# Point mutations in an antibody Fv directed at Microviridae VP5

The surface of Microviridae VP5 covered by the starting Fv was built from strands, neighboring helices and a connecting loop. It placed aromatic and aliphatic side chains alongside an arginine and several acidic residues. All structures and binding effects described here were predicted by computation, and none was measured in a laboratory.

Target sequence: MILNIYAIRDTKSGYMNPTFELNDAVAMRNFQYACQQTDSMLFACASDFELYQIGWYNTETGSIEDGIPHRFLCSGTDAVMAELNKKE

Starting Fv: VH: EVKLVESEGGLVQPGSSMKFSCTASGFTLSDYFMAWVRQVPGKGLEWVANINLAGSSADYLDSLKSRFIISRDNAKNILYLQMSSLKSEDTATYYCAREGEGNSHEYWGQGTTLTVSS VL: DIVMTQSQKFMSTSVGDRVSVTCKASQNVKKQLAWYQQKPGQSPKALIYSASNRHSGVPDRFTGSGSGTDFTLTINNVQSEDLAYFCQQTRSTVPTFGGGTKLEIK

The two are predicted to dock like this:
Amino acid sequence: MILNIYAIRDTKSGYMNPTFELNDAVAMRNFQYACQQTDSMLFACASDFELYQIGWYNTETGSIEDGIPHRFLCSGTDAVMAELNKKE
Amino acid sequence: EVKLVESEGGLVQPGSSMKFSCTASGFTLSDYFMAWVRQVPGKGLEWVANINLAGSSADYLDSLKSRFIISRDNAKNILYLQMSSLKSEDTATYYCAREGEGNSHEYWGQGTTLTVSS
Amino acid sequence: DIVMTQSQKFMSTSVGDRVSVTCKASQNVKKQLAWYQQKPGQSPKALIYSASNRHSGVPDRFTGSGSGTDFTLTINNVQSEDLAYFCQQTRSTVPTFGGGTKLEIK
Repeated sequence: MILNIYAIRDTKSGYMNPTFELNDAVAMRNFQYACQQTDSMLFACASDFELYQIGWYNTETGSIEDGIPHRFLCSGTDAVMAELNKKE
Repeated sequence: EVKLVESEGGLVQPGSSMKFSCTASGFTLSDYFMAWVRQVPGKGLEWVANINLAGSSADYLDSLKSRFIISRDNAKNILYLQMSSLKSEDTATYYCAREGEGNSHEYWGQGTTLTVSS
Repeated sequence: DIVMTQSQKFMSTSVGDRVSVTCKASQNVKKQLAWYQQKPGQSPKALIYSASNRHSGVPDRFTGSGSGTDFTLTINNVQSEDLAYFCQQTRSTVPTFGGGTKLEIK
């Protein structure tokens, strides 16, 4: 199967460690959850963080394919705003 | 069941504006990149635009960038395409599409026809 | 933009045949290529992603192959409703389509 490779970009320091997720929905959910942790940098400085897809991983062959240009999913600000809209 | 339904098309004169909507059901719109693709009668498919999950960033076919605006209302599960300064070459069937695996267009609406004629 | 060329615009075939539809990219798209089917009066349907992976529910009579610039969709057991096939590169920001290949069923 093909997994998507995601990374959070800190606009101040670069890309954080990548994760391997099934699809955009899982990656978005995990990013939104991380942006809600009130003791984290992702919460405190949400506008500094951006979620990208950076490639694909084939679990059958072990091959990695780059996704250049990186596919921009949303910002930390977008993720926080999306959660506030759900809590109404 | 994933379902995408475009709003009704129409016949308009050159220079006119038109806005299509695409209502999504069976999935959470904000989890997906969404796209518009058009098909000129008797010709192939032409990608028009896409928009990221939050609606904060969009990409366009260069020739359409100045006249077309893609947008989304995630609370209502609706995707939009605003078209202005319409030309006869914009005559096509327009499809709303959901992006998925391999950045392919996994699900397509039934299509809606725009005719631009004097 | 990356130009996608399907050199055969029409292909004559018969129900039950095996046909190969080709697609060539103007530059290396690695395995980032999709195939679509369109039947008369219907919207396109996704068949293949990432060059060789079938979308859910797609019959195994459809097989995608190739990488880089040269790609093939192989269709076994052609049916009377198999009319048109389009390739699309999904590597660039503007993911362009091929011009399509129509099957003419005898």

Heavy- and light-chain residues carry the prefixes H: and L:, and unprefixed residues belong to the target. Numbering is sequential along each chain.

In the starting model, the heavy chain lay over the strand residues R71, F72 and L73 and reached the helical residues A25, M28 and D78. The light chain faced W56 and the acidic pair E65 and D66. Each variant carried one mutation and was compared with the template, meaning the best design up to that point.

## 1. H:F33A

Swapped into the starting design, H:F33A was predicted to impair binding severely. In CDR-H1, the phenylalanine ring had rested against R71 and L73. The alanine variant could not be placed on the target with confidence, so its contacts were unknown. A methyl group probably could not replace the broad nonpolar surface that the ring offered these long side chains.

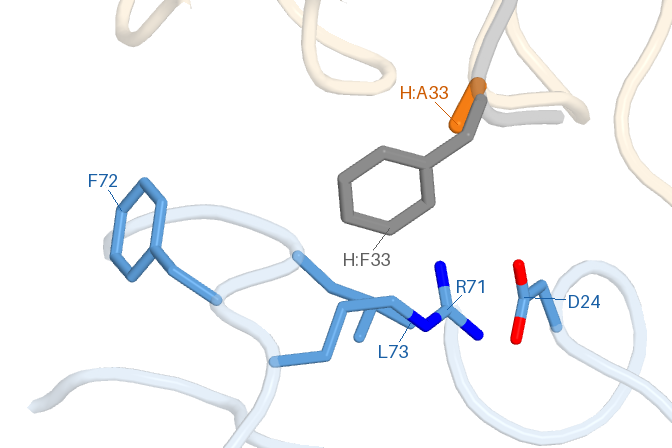
H:F33A beside target D24, R71, F72 and L73, with the old side chain in gray, the new one in orange and the target residues in blue. The close-ups each come from a single predicted structure, whose polar contacts are dashed; the description keeps to bonds found in a majority of the models.

## 2. L:Q32R

For the L:Q32R variant, the computed verdict was an improved binder. Glutamine at this CDR-L1 position had lain against W56. Arginine preserved that contact and added a salt bridge to E65, a likely source of the gain. Elsewhere, L:R91 acquired a hydrogen bond to the I68 backbone, while the heavy chain gained contact with D24 and lost some packing against L73. This variant became the template.

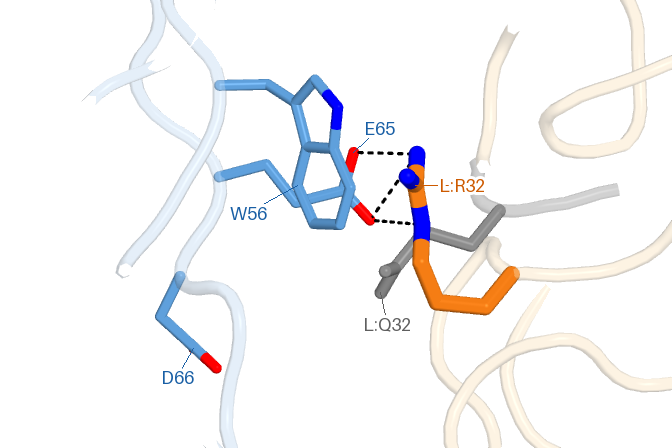
L:Q32R with target W56, E65 and D66.

## 3. L:R91N

When L:R91N was assessed, the binder underperformed the template in the prediction. The CDR-L3 arginine had donated a hydrogen bond to the I68 backbone, whereas asparagine only grazed that residue. Several heavy-chain contacts also shifted. Asparagine was probably too short to sustain the bond, and it brought no positive charge to the neighborhood of D66. The mutation was dropped.

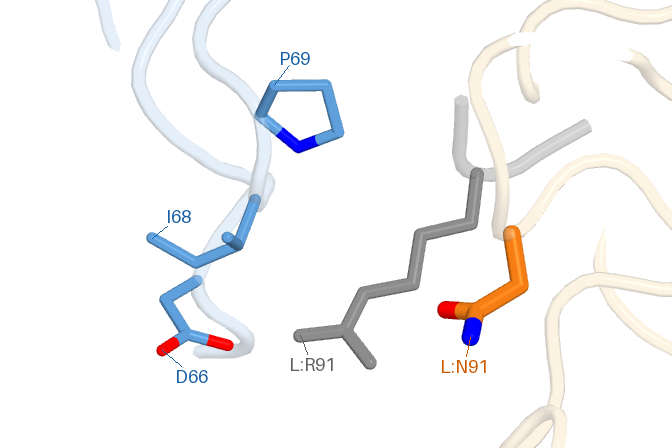
L:R91N with target D66, I68 and P69.

## 4. L:R91L

The binder bearing L:R91L was expected to hold the target far less well than the template. No reliable bound arrangement emerged. Leucine's side chain could not donate the hydrogen bond that arginine had made to I68. Together with the asparagine result, this suggested a need for a long, positively charged donor, and L:R91 was retained.

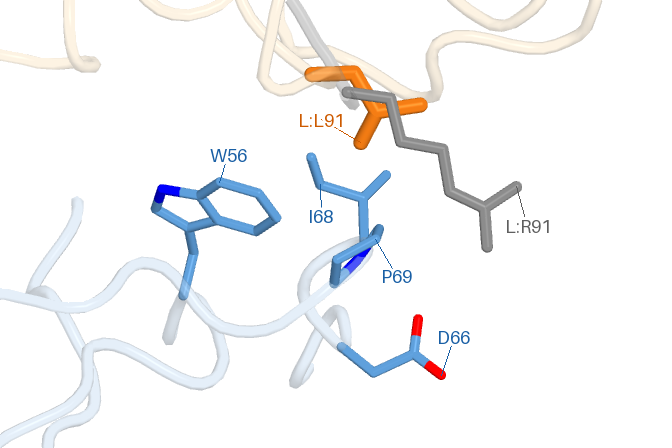
L:R91L with target W56, D66, I68 and P69.

## 5. H:N103P

When H:N103P was modeled, the stability of the complex was essentially unaffected. In this template, the CDR-H3 asparagine made only glancing contact with Q53, W56 and R71. Proline settled against W56, and CDR-H2 regained packing against L73, but heavy-chain contacts with D24 disappeared. These gains and losses may have offset each other. The template remained the L:Q32R design.

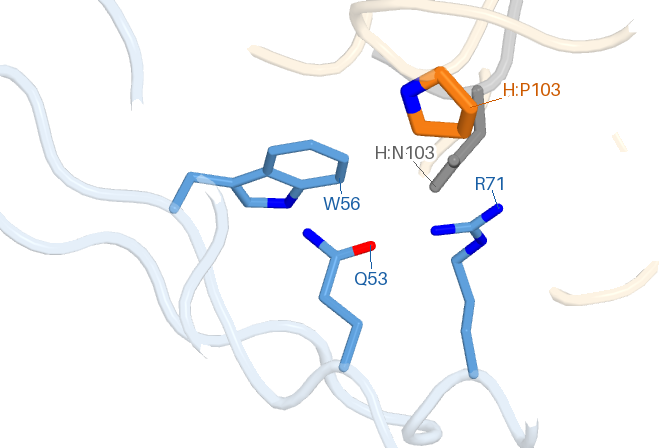
H:N103P with target Q53, W56 and R71.

## 6. H:E101N

The binder bearing H:E101N was predicted to outperform the template. Glutamate at this CDR-H3 position had no persistent partner, and asparagine merely brushed L22. The clearer changes lay in CDR-H2, where H:N52 and H:L53 closed against L73 and H:L53 recovered a backbone-to-backbone hydrogen bond with it. Heavy-chain contacts with D24 were lost. Replacing an unpaired charge with a small, neutral amide may have let the heavy chain seat better. The template now carried L:Q32R+H:E101N.

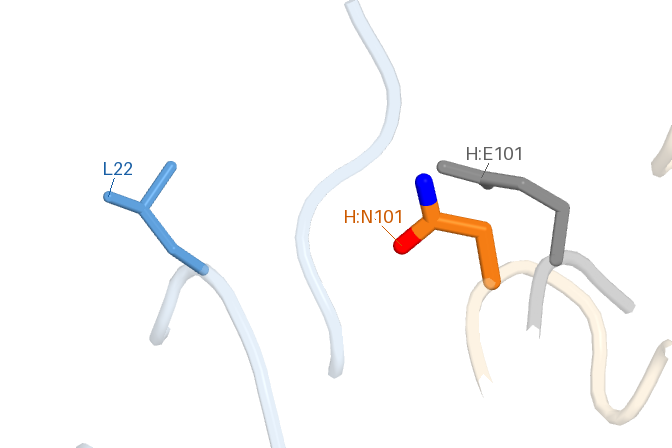
H:E101N with target L22.

## 7. L:Y49R

Introduced into the template, L:Y49R greatly weakened predicted binding. This framework tyrosine had leaned against I2, whereas arginine found no lasting contact with the target. The salt bridge between H:E99 and R71 was also lost. A flexible, charged side chain was probably a poor substitute for an aromatic ring beside isoleucine, and the effect appeared to extend to CDR-H3. Tyrosine was kept.

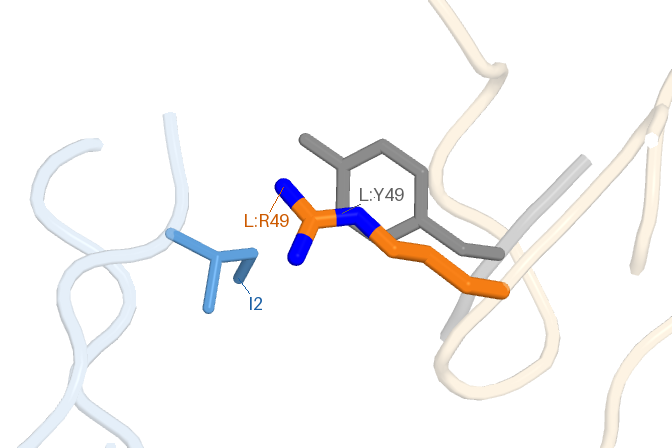
L:Y49R with target I2.

## 8. H:S57Q

The H:S57Q variant was computed to be an equivalent binder. Serine and glutamine both lay against F72 from CDR-H2, and no other contacts changed. The position seemed to have room for a longer polar side chain but to offer no new partner for its amide. The template kept serine.

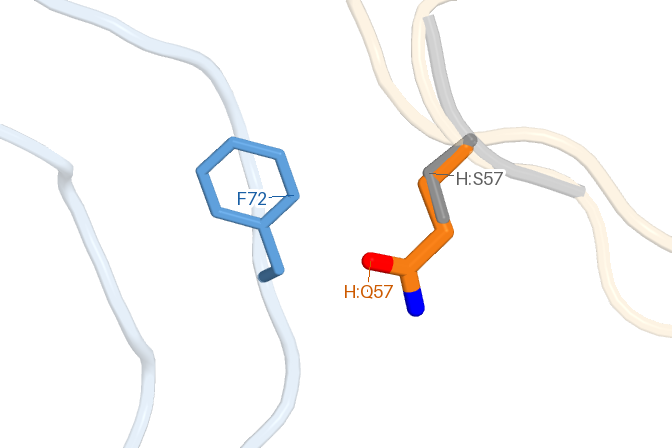
H:S57Q with target F72.

## 9. L:K30F

On assessment of L:K30F, predicted binding fell far below that of the template. The CDR-L1 lysine had run alongside E65 and formed a salt bridge with D66. Phenylalanine still touched E65 but could not pair with D66. Contact alone was apparently insufficient on this acidic patch, where the ring left the carboxylates with less compensating charge. The mutation was not carried forward.

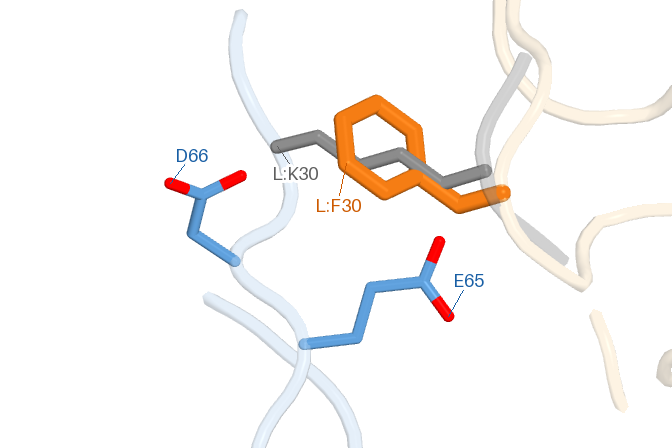
L:K30F with target E65 and D66.

## 10. H:N52E

The binder bearing H:N52E was predicted to grip the target less well than the template. The CDR-H2 asparagine had nestled against L73 and hydrogen-bonded to its backbone. Glutamate lay against F72 instead and brought its negative charge close to D78. The neighboring backbone bond between H:L53 and L73 also broke. Both the lost bonds and charge repulsion plausibly contributed, and asparagine was retained.

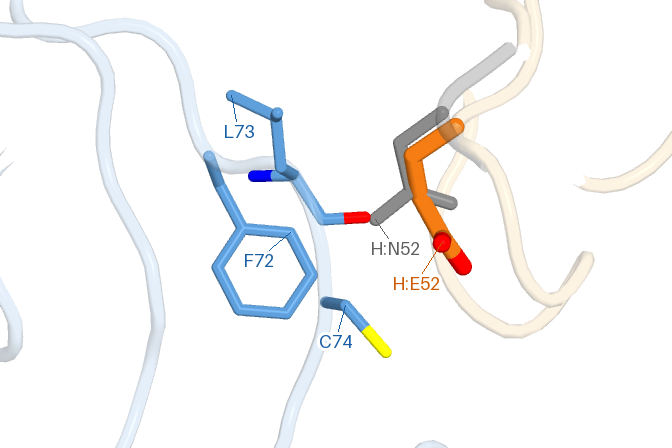
H:N52E with target F72, L73 and C74.

## 11. H:N101G

With H:N101G, the modeled complex was destabilized. Asparagine's light touch on L22 gave way to no consistent contact, a change too small to explain the result well. Glycine may have made CDR-H3 more flexible. Since both glutamate and glycine fared worse than asparagine, the position seemed to benefit from the neutral side chain itself, beyond the removal of a charge. H:N101 stayed.

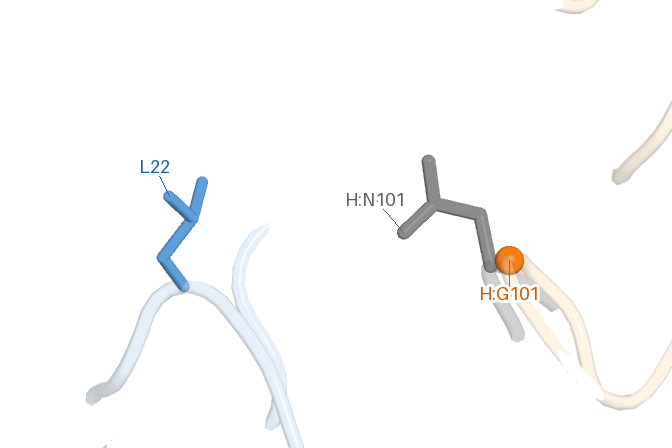
H:N101G with target L22.

## 12. H:N52W

The binder bearing H:N52W underperformed the template by a wide predicted margin. Where asparagine had fitted against L73 and bonded to its backbone, tryptophan yielded no trustworthy model of the complex. The indole was probably too bulky for this close approach to the target strand, although no contacts were available to confirm this. The template was unchanged.

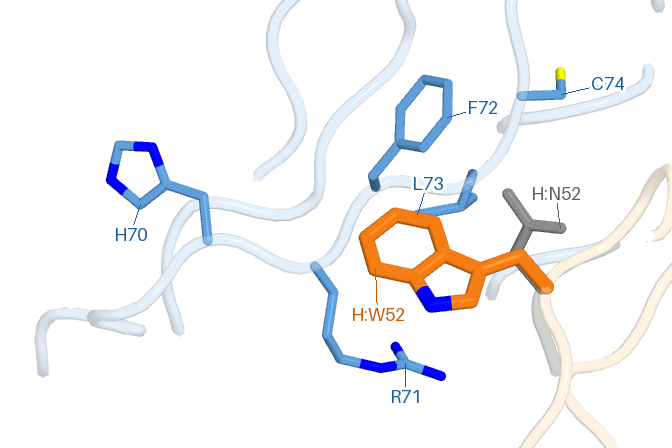
H:N52W, with the variant laid onto the earlier design's pose, beside target H70, R71, F72, L73 and C74.

## 13. H:N103P

Swapped into the template that now contained H:E101N, H:N103P boosted predicted binding. Here the asparagine had contacted W56 and R71 and hydrogen-bonded to R71. Proline gave up that bond and rested against W56. However, H:N101 gained hydrogen bonds to N4 and the L22 backbone, and L:R91 gained one to the D66 backbone.

Proline restricts the backbone and may have held CDR-H3 in a shape that presented H:N101 to the target. This would explain why the same mutation was neutral in variant 5, when that position was still glutamate. The template became L:Q32R+H:E101N+H:N103P.

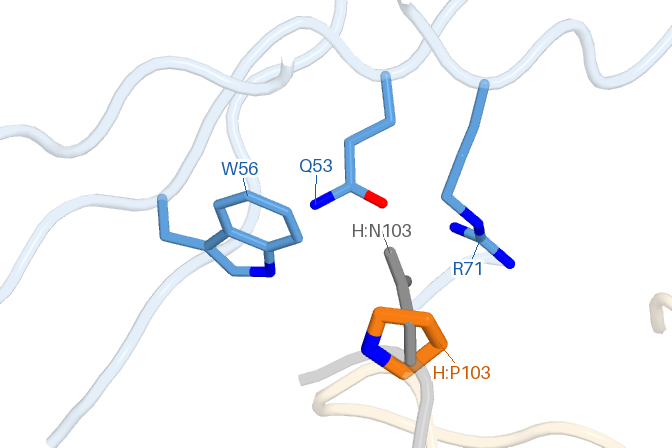
H:N103P with target Q53, W56 and R71.

## 14. L:K30R

The predicted verdict on L:K30R was a binder on a par with the template. Arginine reproduced both the lysine's contact with E65 and its salt bridge to D66. Set against the phenylalanine result, this indicated that positive charge on a long side chain mattered more than the particular group carrying it. Lysine was left in place.

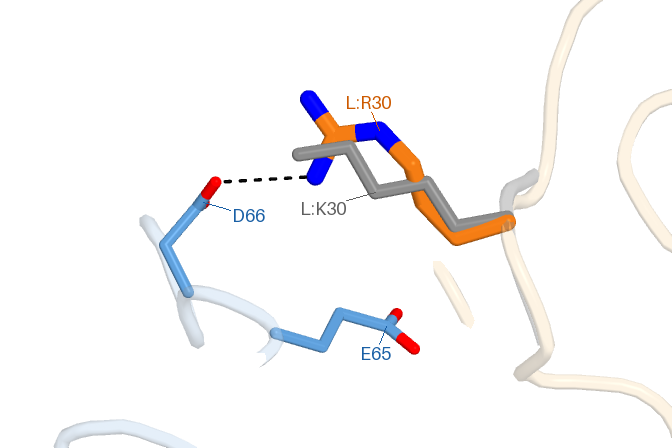
L:K30R with target E65 and D66.

## 15. H:N52V

Assessed next, H:N52V gave weaker computed binding than the template. Valine maintained contact with L73, but its side chain could not hydrogen-bond to the backbone. H:L53 lost both its packing and its backbone bond with L73, and new heavy-chain contacts with D24 did not compensate. All the replacements tried for H:N52 thus pointed to a compact amide as the best fit to this strand. The mutation was discarded.

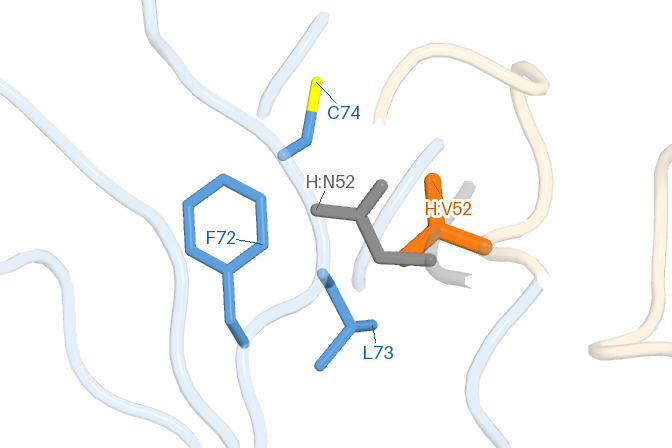
H:N52V with target F72, L73 and C74.

## 16. H:A54G

The binder bearing H:A54G was expected to bind the target better than the template. The CDR-H2 alanine had pressed against D78, whereas glycine only skimmed L73, C74 and D78. The contacts alone did not account for the gain. Removing the methyl group may have relieved crowding beside the carboxylate or allowed a more favorable backbone turn. The mutation was kept.

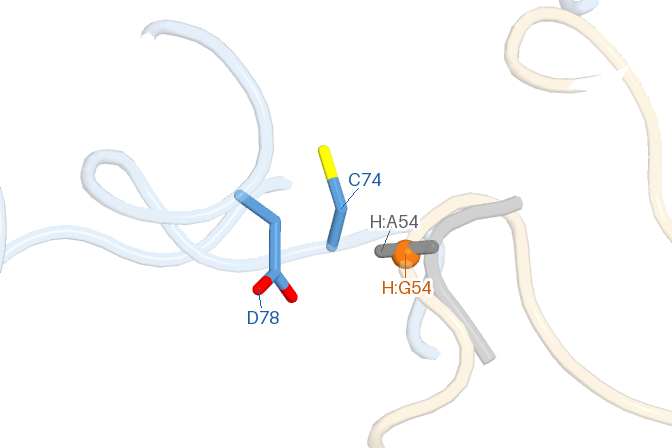
H:A54G with target C74 and D78.

## Final design and preferences of the target

The best design overall carried L:Q32R+H:E101N+H:N103P+H:A54G. Its interface was modeled with confidence, and its predicted binding was far better than that of the starting Fv.

Final Fv: VH: EVKLVESEGGLVQPGSSMKFSCTASGFTLSDYFMAWVRQVPGKGLEWVANINLGGSSADYLDSLKSRFIISRDNAKNILYLQMSSLKSEDTATYYCAREGNGPSHEYWGQGTTLTVSS VL: DIVMTQSQKFMSTSVGDRVSVTCKASQNVKKRLAWYQQKPGQSPKALIYSASNRHSGVPDRFTGSGSGTDFTLTINNVQSEDLAYFCQQTRSTVPTFGGGTKLEIK

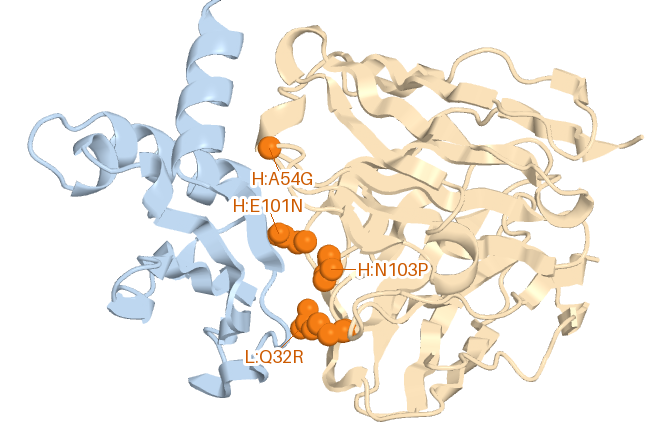
The whole final complex, with the target in pale blue, the binder in pale orange and the side chains that differ from the start as orange spheres.

On the light chain, the predictions favored long, positively charged side chains facing the acidic patch. Lysine or arginine at L:30 paired with D66, L:R32 paired with E65 while covering W56, and L:R91 engaged D66 and the I68 backbone.

Along the R71–L73 strand, they favored an aromatic ring at H:33 and a compact asparagine at H:52, with H:L53 bonding backbone to backbone with L73. Glycine was preferred to alanine at H:54, while H:57 accepted serine or glutamine. In CDR-H3, the favored combination was asparagine at H:101, bonding to N4 and the L22 backbone, with proline at H:103, which lay against R71 in the final model. H:E99 supplied a salt bridge to R71.

The predictions argued against neutral replacements at L:30 or L:91, alanine at H:33, and arginine in place of the framework tyrosine L:Y49. They also disfavored glutamate or glycine at H:101, and an acidic, bulky or purely nonpolar side chain at H:52.